# Mutating a minibinder against Nosema sorting nexin-3

The starting design is a 65-residue minibinder that rests two helices and an N-terminal loop against its target, sorting nexin-3 from Nosema (possibly a single domain of it).

Target sequence: MNILLETSISKTFCKNNKYTLYEIVCITNLPTKKNCFFKVHKRYSDFYVLHGKIKMHLKNLPPFPKKKYFKMDYSTITERMIMFDGYLRYLCHMVISNNITDECKALITSFLNIDSISLDK

Starting design: MKFVKLDEDEVEFFQEAIEELIPELAESGDDDSYERQTLKRRIDKLRILLRQNEEEKERERRRRQ

Structure prediction before any mutation:
Amino acid sequence: MNILLETSISKTFCKNNKYTLYEIVCITNLPTKKNCFFKVHKRYSDFYVLHGKIKMHLKNLPPFPKKKYFKMDYSTITERMIMFDGYLRYLCHMVISNNITDECKALITSFLNIDSISLDK
Amino acid sequence: MKFVKLDEDEVEFFQEAIEELIPELAESGDDDSYERQTLKRRIDKLRILLRQNEEEKERERRRRQ
Repeated sequence: MNILLETSISKTFCKNNKYTLYEIVCITNLPTKKNCFFKVHKRYSDFYVLHGKIKMHLKNLPPFPKKKYFKMDYSTITERMIMFDGYLRYLCHMVISNNITDECKALITSFLNIDSISLDK
Repeated sequence: MKFVKLDEDEVEFFQEAIEELIPELAESGDDDSYERQTLKRRIDKLRILLRQNEEEKERERRRRQ
């Protein structure tokens, strides 16, 4: 049985006219609090915190979008959506390949609401 | 190694999810669009998940003989 862990982002929401939520669709055969097909909603700052922790464990990470303090236009949201999609896809690949530390794996699975103890072999 | 097993209701749910996505994929206008590529990936992964579940059920049935 091969581990299946796949994420994709194709939709965003504006919450309370304040910030963008990115909808992460997750498909996995790992134990979760929900079923094997579920959605997680995250904002830029959630990704920023994850990135700050992950970069201490992984080198050669995909590009991460820069912080903006001013207006958020539609092109910036779309660019970030595509960048976050590629970023998470890389991280999922590293989890599947088991080419990362257990701490790094736990950071990624916790971000996606996946029970990290189910990854033992 | 532990994986999630799907009951009959969950299998039906995912089969229906695939059936909802196929028309969206067919009606997306650009074959190379980000949205079309994303939908195709989701359909492919859901099909893999369902196949793995069926294969595991078959292995368990054989072990109980």

The binder's loop lies by the target's N-terminus and target Asn29, while helix 1 brings Phe14 and Ala17 against target Phe37. Helix 2 crosses the target's strands, with binder Tyr34 reaching target Asp85 and binder Arg42 sitting over target Ser8, Ser10, Val25 and Ile27.

Every structure and binding effect described here is predicted by computation, not measured. Each design is made from the running best, initially the starting design, and compared with it.

## Phe3→Leu and Arg42→Asn

What happens when both side chains shrink? The pair is predicted to weaken binding. Phe3 lay against the target's N-terminus, and Arg42 hydrogen-bonded to target Ser8 and Ser10. This design cannot be placed reliably, so its contacts are unknown, and neither mutation can be blamed alone.

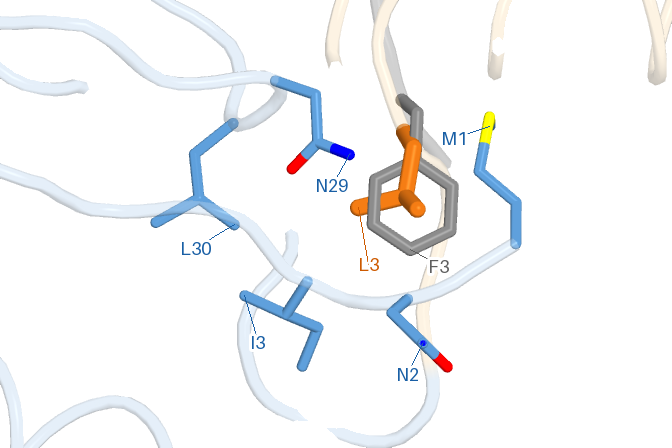
Phe3→Leu near target Met1, Asn2, Ile3 and Asn29, with the old side chain gray, the new one orange and target residues blue. Here and below, any dashes link polar atoms that lie close in one sampled model; the text goes by what most predictions agree on, which may be fewer bonds.

## Arg42→Gln and Gln52→Met

How does glutamine at 42 fare alongside methionine at 52? Together they are expected to reduce affinity. Glutamine has less reach than arginine, and methionine cannot reproduce Gln52's hydrogen bonds to target Asn2 and Asn29. Either could matter, but no dependable bound structure emerges.

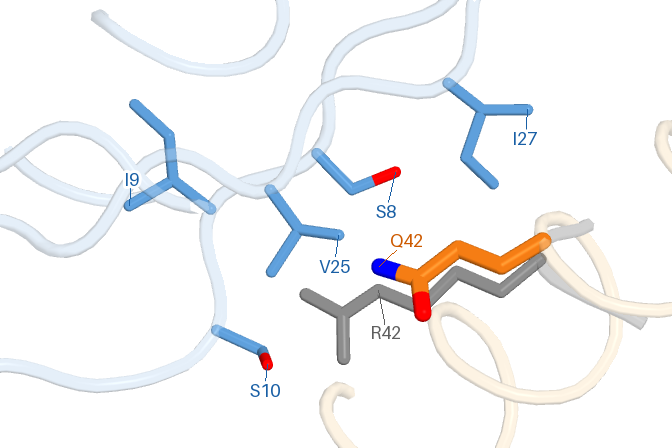
Arg42→Gln beside target Ser8, Ser10, Val25 and Ile27.

## Arg42→Glu

What does reversing the charge at 42 do? It is computed to be strongly unfavorable. The binder's placement becomes uncertain. Arginine lay across target Val25 and Ile27, and a carboxylate probably suits those nonpolar groups poorly, especially with target Glu6 nearby.

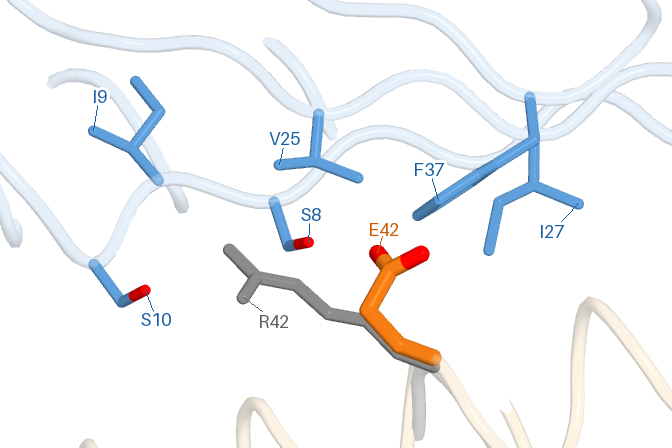
Arg42→Glu overlaid on the earlier pose, near target Ser8, Ser10, Val25 and Ile27.

## Phe13→Glu and Tyr34→His

What comes of replacing these two aromatic residues? The combination is expected to enhance affinity, and it becomes the running best. His34 keeps tyrosine's hydrogen bond to the target's Ile9 backbone and still meets target Ile82 and Asp85. Phe13 grazed target Asn35 and Phe37, whereas Glu13 brushes only the former. Glutamate may suit this rim position, but the contacts do not reveal which mutation helps.

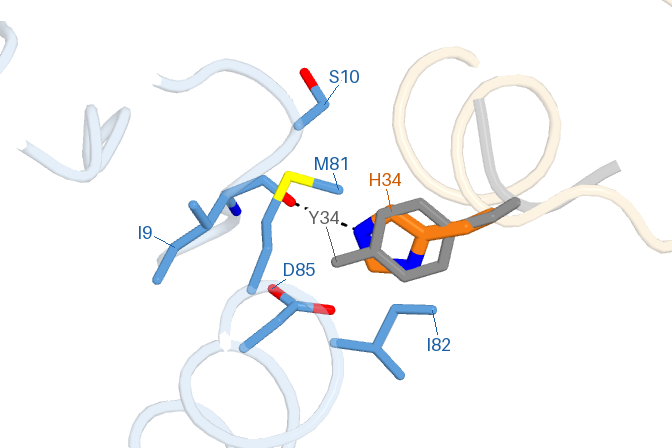
Tyr34→His among target Ile9, Met81, Ile82 and Asp85.

## Thr38→Phe

How does an aromatic ring fare at 38? It is predicted to weaken binding greatly. Threonine sat against target Ser10, and with phenylalanine no reliable arrangement is found. The ring is probably too bulky for the gap between helix 2 and the target.

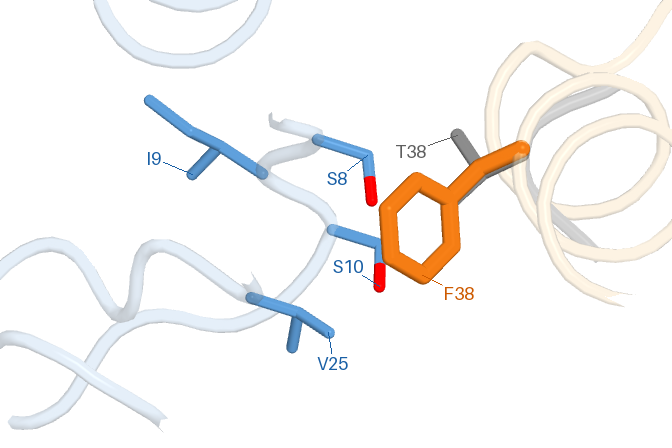
Thr38→Phe overlaid on the earlier pose, near target Ser8, Ile9 and Ser10.

## Leu6→Val and His34→Arg

What follows from valine at 6 and arginine at 34? Affinity is expected to fall sharply. Leu6 touched target Cys36, and His34 fitted between target Ile9, Ile82 and Asp85. Arginine might seem a natural partner for that aspartate, but the new complex is too uncertain to show any pairing, and the two effects cannot be separated.

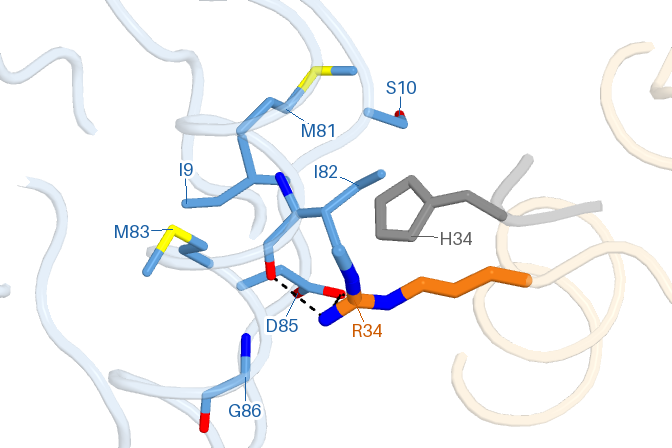
His34→Arg near target Ile9, Ile82 and Asp85.

## Lys45→Glu and Leu46→Met

What if these neighbors on helix 2 change together? The result is computed to be highly unfavorable. Lys45 lay along target Leu4, Glu6 and Ile27, and Leu46 against target Ile27 and Phe37. Repulsion between the new glutamate and target Glu6 is plausible, though there is no trustworthy structure and methionine may contribute.

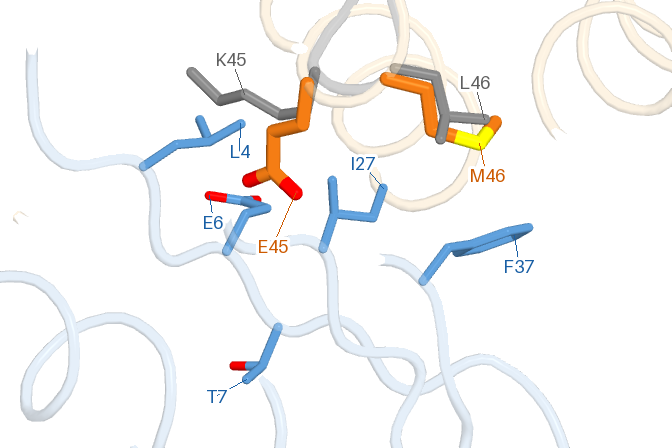
Lys45→Glu and Leu46→Met overlaid on the earlier pose, near target Leu4, Glu6, Ile27 and Phe37.

## Phe14→His

What is the effect of a smaller, polar ring at 14? Histidine is predicted to weaken binding. Phenylalanine touched target Cys36 and Phe37, but histidine keeps only the cysteine, which binder Val4, Leu6 and Leu49 no longer reach. This patch appears to prefer a large hydrophobic ring.

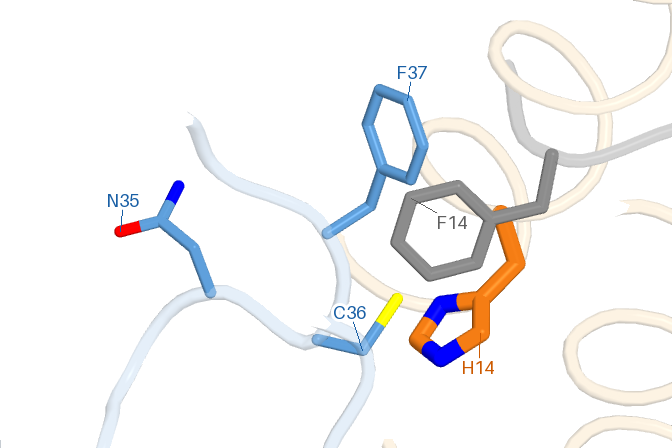
Phe14→His beside target Asn35, Cys36 and Phe37.

## Arg42→Ile

How does a branched hydrocarbon do at 42? Isoleucine is expected to enhance affinity greatly, making this design the running best. Arginine's hydrogen bonds to target Ser8 and Ser10 give way to close contact with target Ser8 and Val25. The binder also moves: its Lys2 and Phe3 backbone engage target Asn2, and its Val4 meets target Leu4. A compact nonpolar group probably covers the strands without the cost of partly burying a charge.

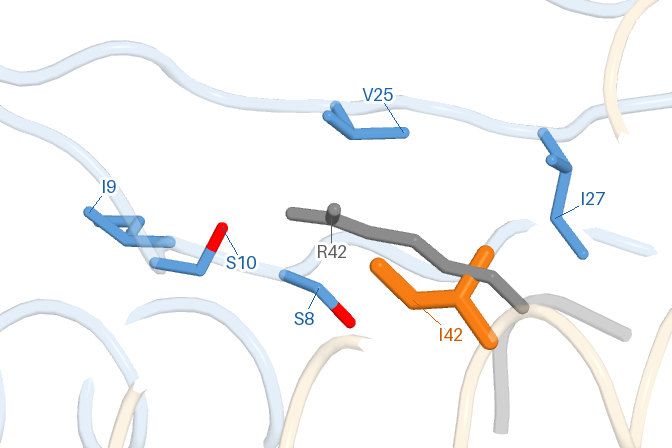
Arg42→Ile over target Ser8, Ser10, Val25 and Ile27.

## Ile42→Gln

What if position 42 now carries an amide? Binding is predicted to be much weaker. Glutamine hydrogen-bonds to target Ser8 and touches target Val25 and Ile27, but the binder moves and its loop loses the newly acquired contacts with target Asn2 and Leu4. The hydrogen bond apparently cannot replace isoleucine's nonpolar fit.

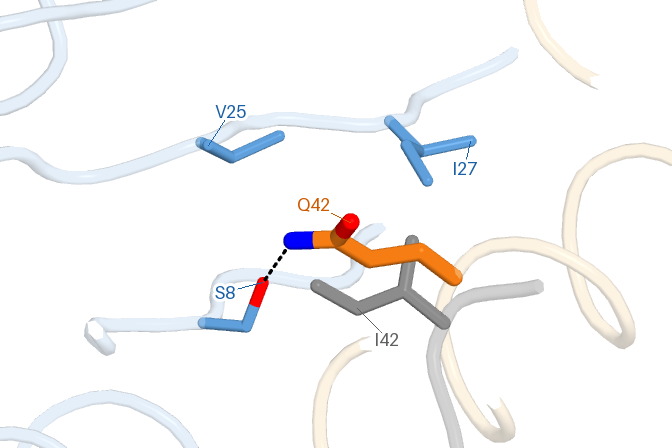
Ile42→Gln beside target Ser8, Val25 and Ile27.

## Val4→Gln

How does the loop respond to glutamine at 4? The mutation is computed to be very unfavorable. Valine rested on target Leu4. In a repositioned binder, glutamine instead touches target Cys36 and hydrogen-bonds to the backbones of target Asn29 and Thr32, while the loop's hold on target Asn2 through Lys2 and the Phe3 backbone is lost. Valine may help anchor the earlier arrangement.

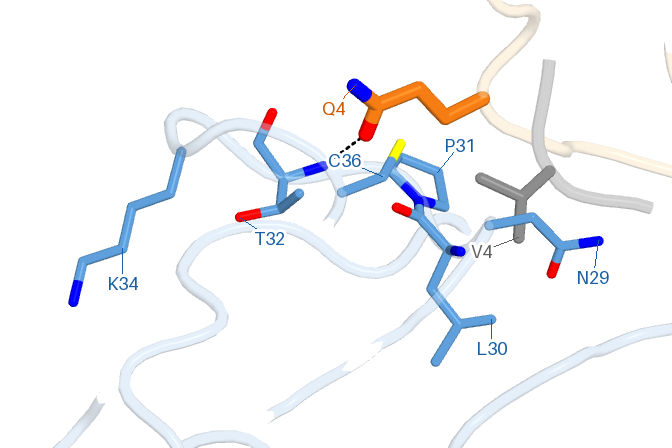
Val4→Gln near target Asn29, Thr32 and Cys36, with the old binder overlaid on the new pose.

## Phe3→Ser

Does the ring at position 3 matter? Replacing it with serine is expected to reduce affinity. The backbone hydrogen bond to target Asn2 survives, so local contacts do not explain the result. Farther away, binder Phe14 parts from target Leu4 and binder Thr38 from target Ser8, suggesting an indirect effect.

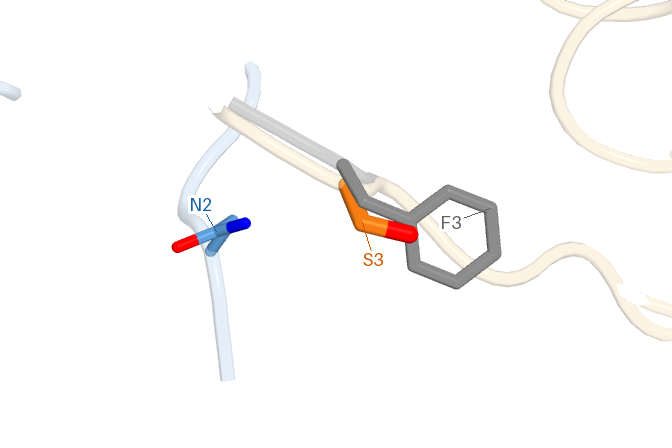
Phe3→Ser beside target Asn2.

## Arg41→Gln

What does removing the charge at 41 do? Predicted binding is essentially unchanged, and the running best keeps arginine. Arg41 formed a salt bridge with target Asp85 but lay near the positive target Arg89, which glutamine only skims. Losing an attraction and a repulsion together may cancel out. A new salt bridge from binder Glu10 to target Lys33 could also compensate.

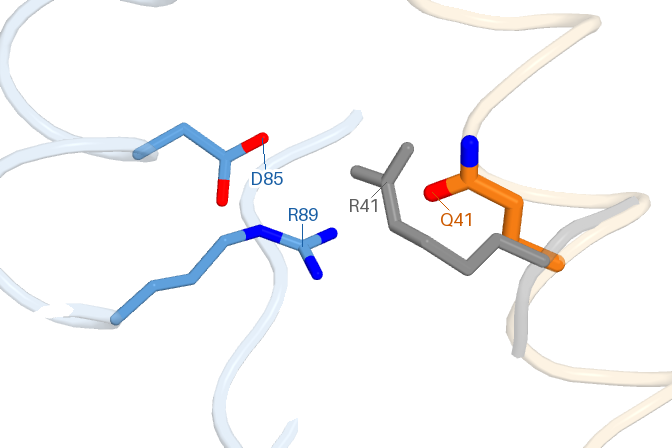
Arg41→Gln near target Asp85 and Arg89.

## Phe14→Leu

How does an aliphatic side chain compare with the ring at 14? Leucine is predicted to weaken binding. It retains target Cys36 and Phe37 but misses target Leu4 and Ile27, and the binder settles differently. Hydrophobicity alone seems insufficient without phenylalanine's breadth.

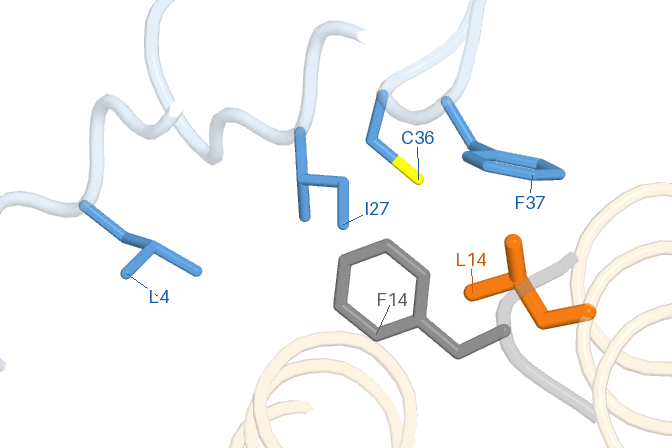
Phe14→Leu among target Leu4, Ile27, Cys36 and Phe37.

## Thr38→Ala

What happens when the side chain at 38 is trimmed to a methyl group? The change is computed to be favorable, and alanine joins the running best. Threonine contacted target Ser8 and Ser10, whereas Ala38 makes a backbone hydrogen bond to that Ser8. Binder Arg41 gains a hydrogen bond to the target's Thr7 backbone, and binder Glu20 and Glu35 reach target Phe37 and Met81, respectively. Although binder His34 loses a hydrogen bond to target Asp85, the smaller residue probably lets helix 2 sit closer, consistent with phenylalanine's result here.

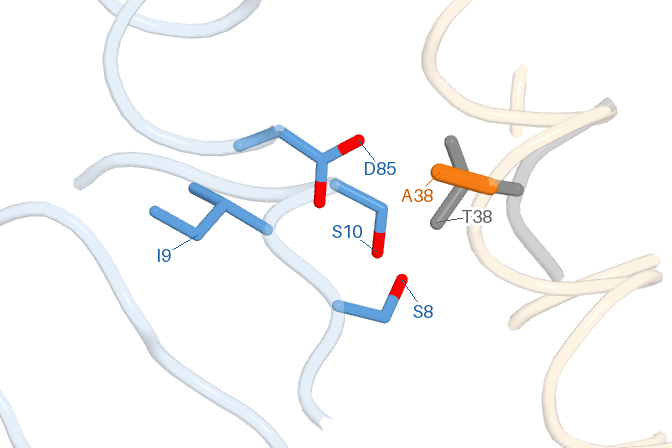
Thr38→Ala near target Ser8, Ile9, Ser10 and Asp85.

## Ile42→Glu

With Ala38 in place, how does glutamate fare at 42? It is expected to reduce affinity severely. Isoleucine now lay against target Glu6, Ser8 and Ile27, while the glutamate design has no well-defined position. As before, a negative charge beside an acidic residue and a hydrophobic surface is the likely difficulty.

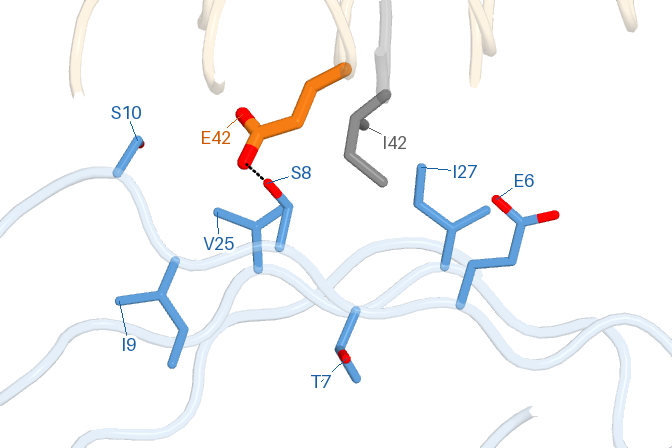
Ile42→Glu near target Glu6, Ser8, Val25 and Ile27.

## Phe3→Leu and Glu20→Asp

What do these two conservative mutations do together? They are predicted to weaken binding substantially. Glu20 touched target Phe37 and formed a salt bridge with target Lys39, but the shorter aspartate holds no lasting contact. The binder shifts, and Leu3 meets target Met1 and Asn29 instead of bonding to target Asn2. Either mutation, or both, could be responsible.

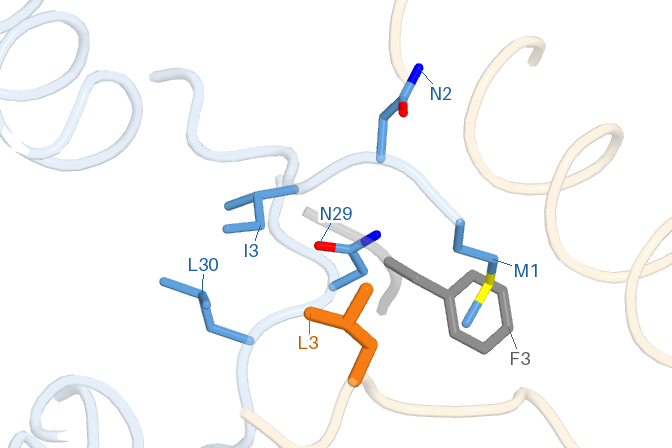
Phe3→Leu near target Met1, Asn2 and Asn29, with the old binder overlaid on the new pose.

## Ala17→Arg and Glu24→Ser

What if helix 1 gains a positive charge and loses a negative one? A large drop in affinity is expected. Ala17 sat against target Phe37, and Glu24 formed salt bridges with target Lys11 and Lys39. Crowding by arginine and loss of those bridges are both plausible, but this design yields no reliable structure to check.

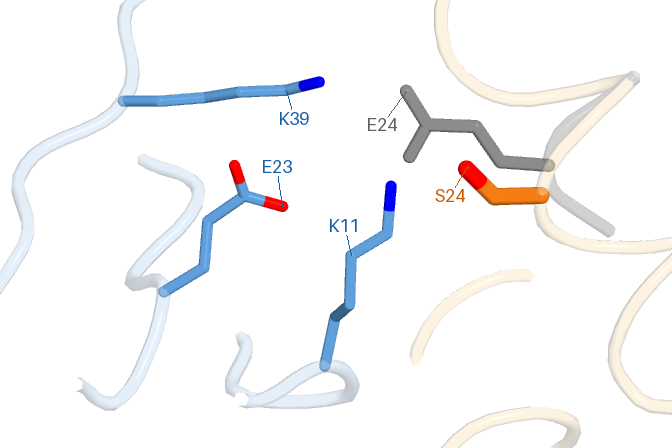
Glu24→Ser overlaid on the earlier pose, near target Lys11, Glu23 and Lys39.

## Phe14→Leu with Ala38 present

How does leucine at 14 fare once the binder carries Ala38? Here it is computed to be strongly unfavorable. Again it keeps target Cys36 and Phe37 while losing target Leu4 and Ile27. The binder moves, breaking the backbone hydrogen bond from its Phe3 to target Asn2. The repeat supports a bridging role for the ring, though the contacts do not clearly explain the larger penalty.

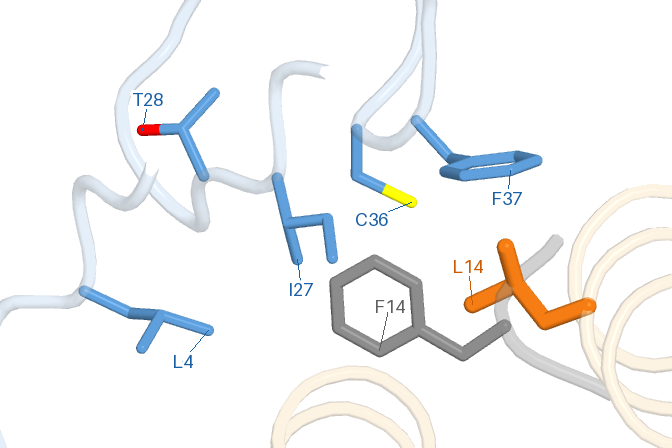
Phe14→Leu beside target Leu4, Ile27, Thr28, Cys36 and Phe37.

## The resulting design and the target's preferences

The overall best design carries Phe13→Glu, Tyr34→His, Thr38→Ala and Arg42→Ile. Its interface is modelled with confidence, and it is predicted to bind far more strongly than the starting design.

Final design: MKFVKLDEDEVEEFQEAIEELIPELAESGDDDSHERQALKRIIDKLRILLRQNEEEKERERRRRQ

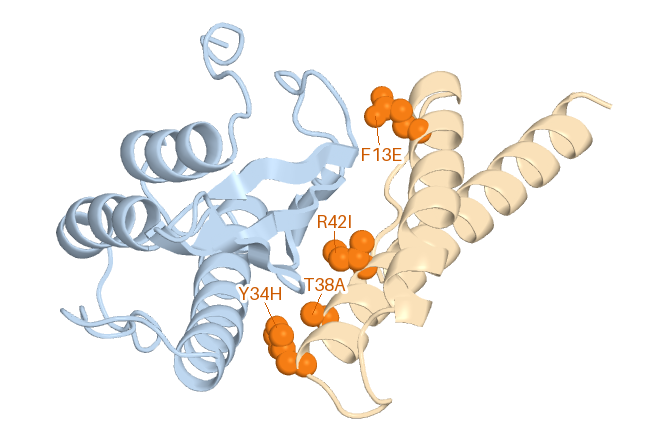
The whole final complex, with the target pale blue, the binder pale orange and side chains that differ from the start as orange spheres.

On binder helix 2, the predictions favor compact nonpolar residues facing the target's strands: alanine at 38 by target Ser8, and isoleucine at 42 by target Ser8 and Ile27. On helix 1 they favor phenylalanine at 14, spanning target Leu4, Ile27, Cys36 and Phe37. In the loop they favor keeping Phe3 and Val4 beside target Asn2 and Leu4. Position 41 accepts either arginine or glutamine.

Evidence elsewhere comes from paired mutations and is less certain. It supports binder Glu13 and His34, a small residue at 17, and complementary charges, with binder Glu20 and Glu24 facing target lysines and binder Lys45 facing target Glu6.

The predictions argue against bulk at 38, charged or polar side chains at 42, smaller residues at 14 and polar replacements at 3 or 4, even where a substitution offers a new hydrogen bond.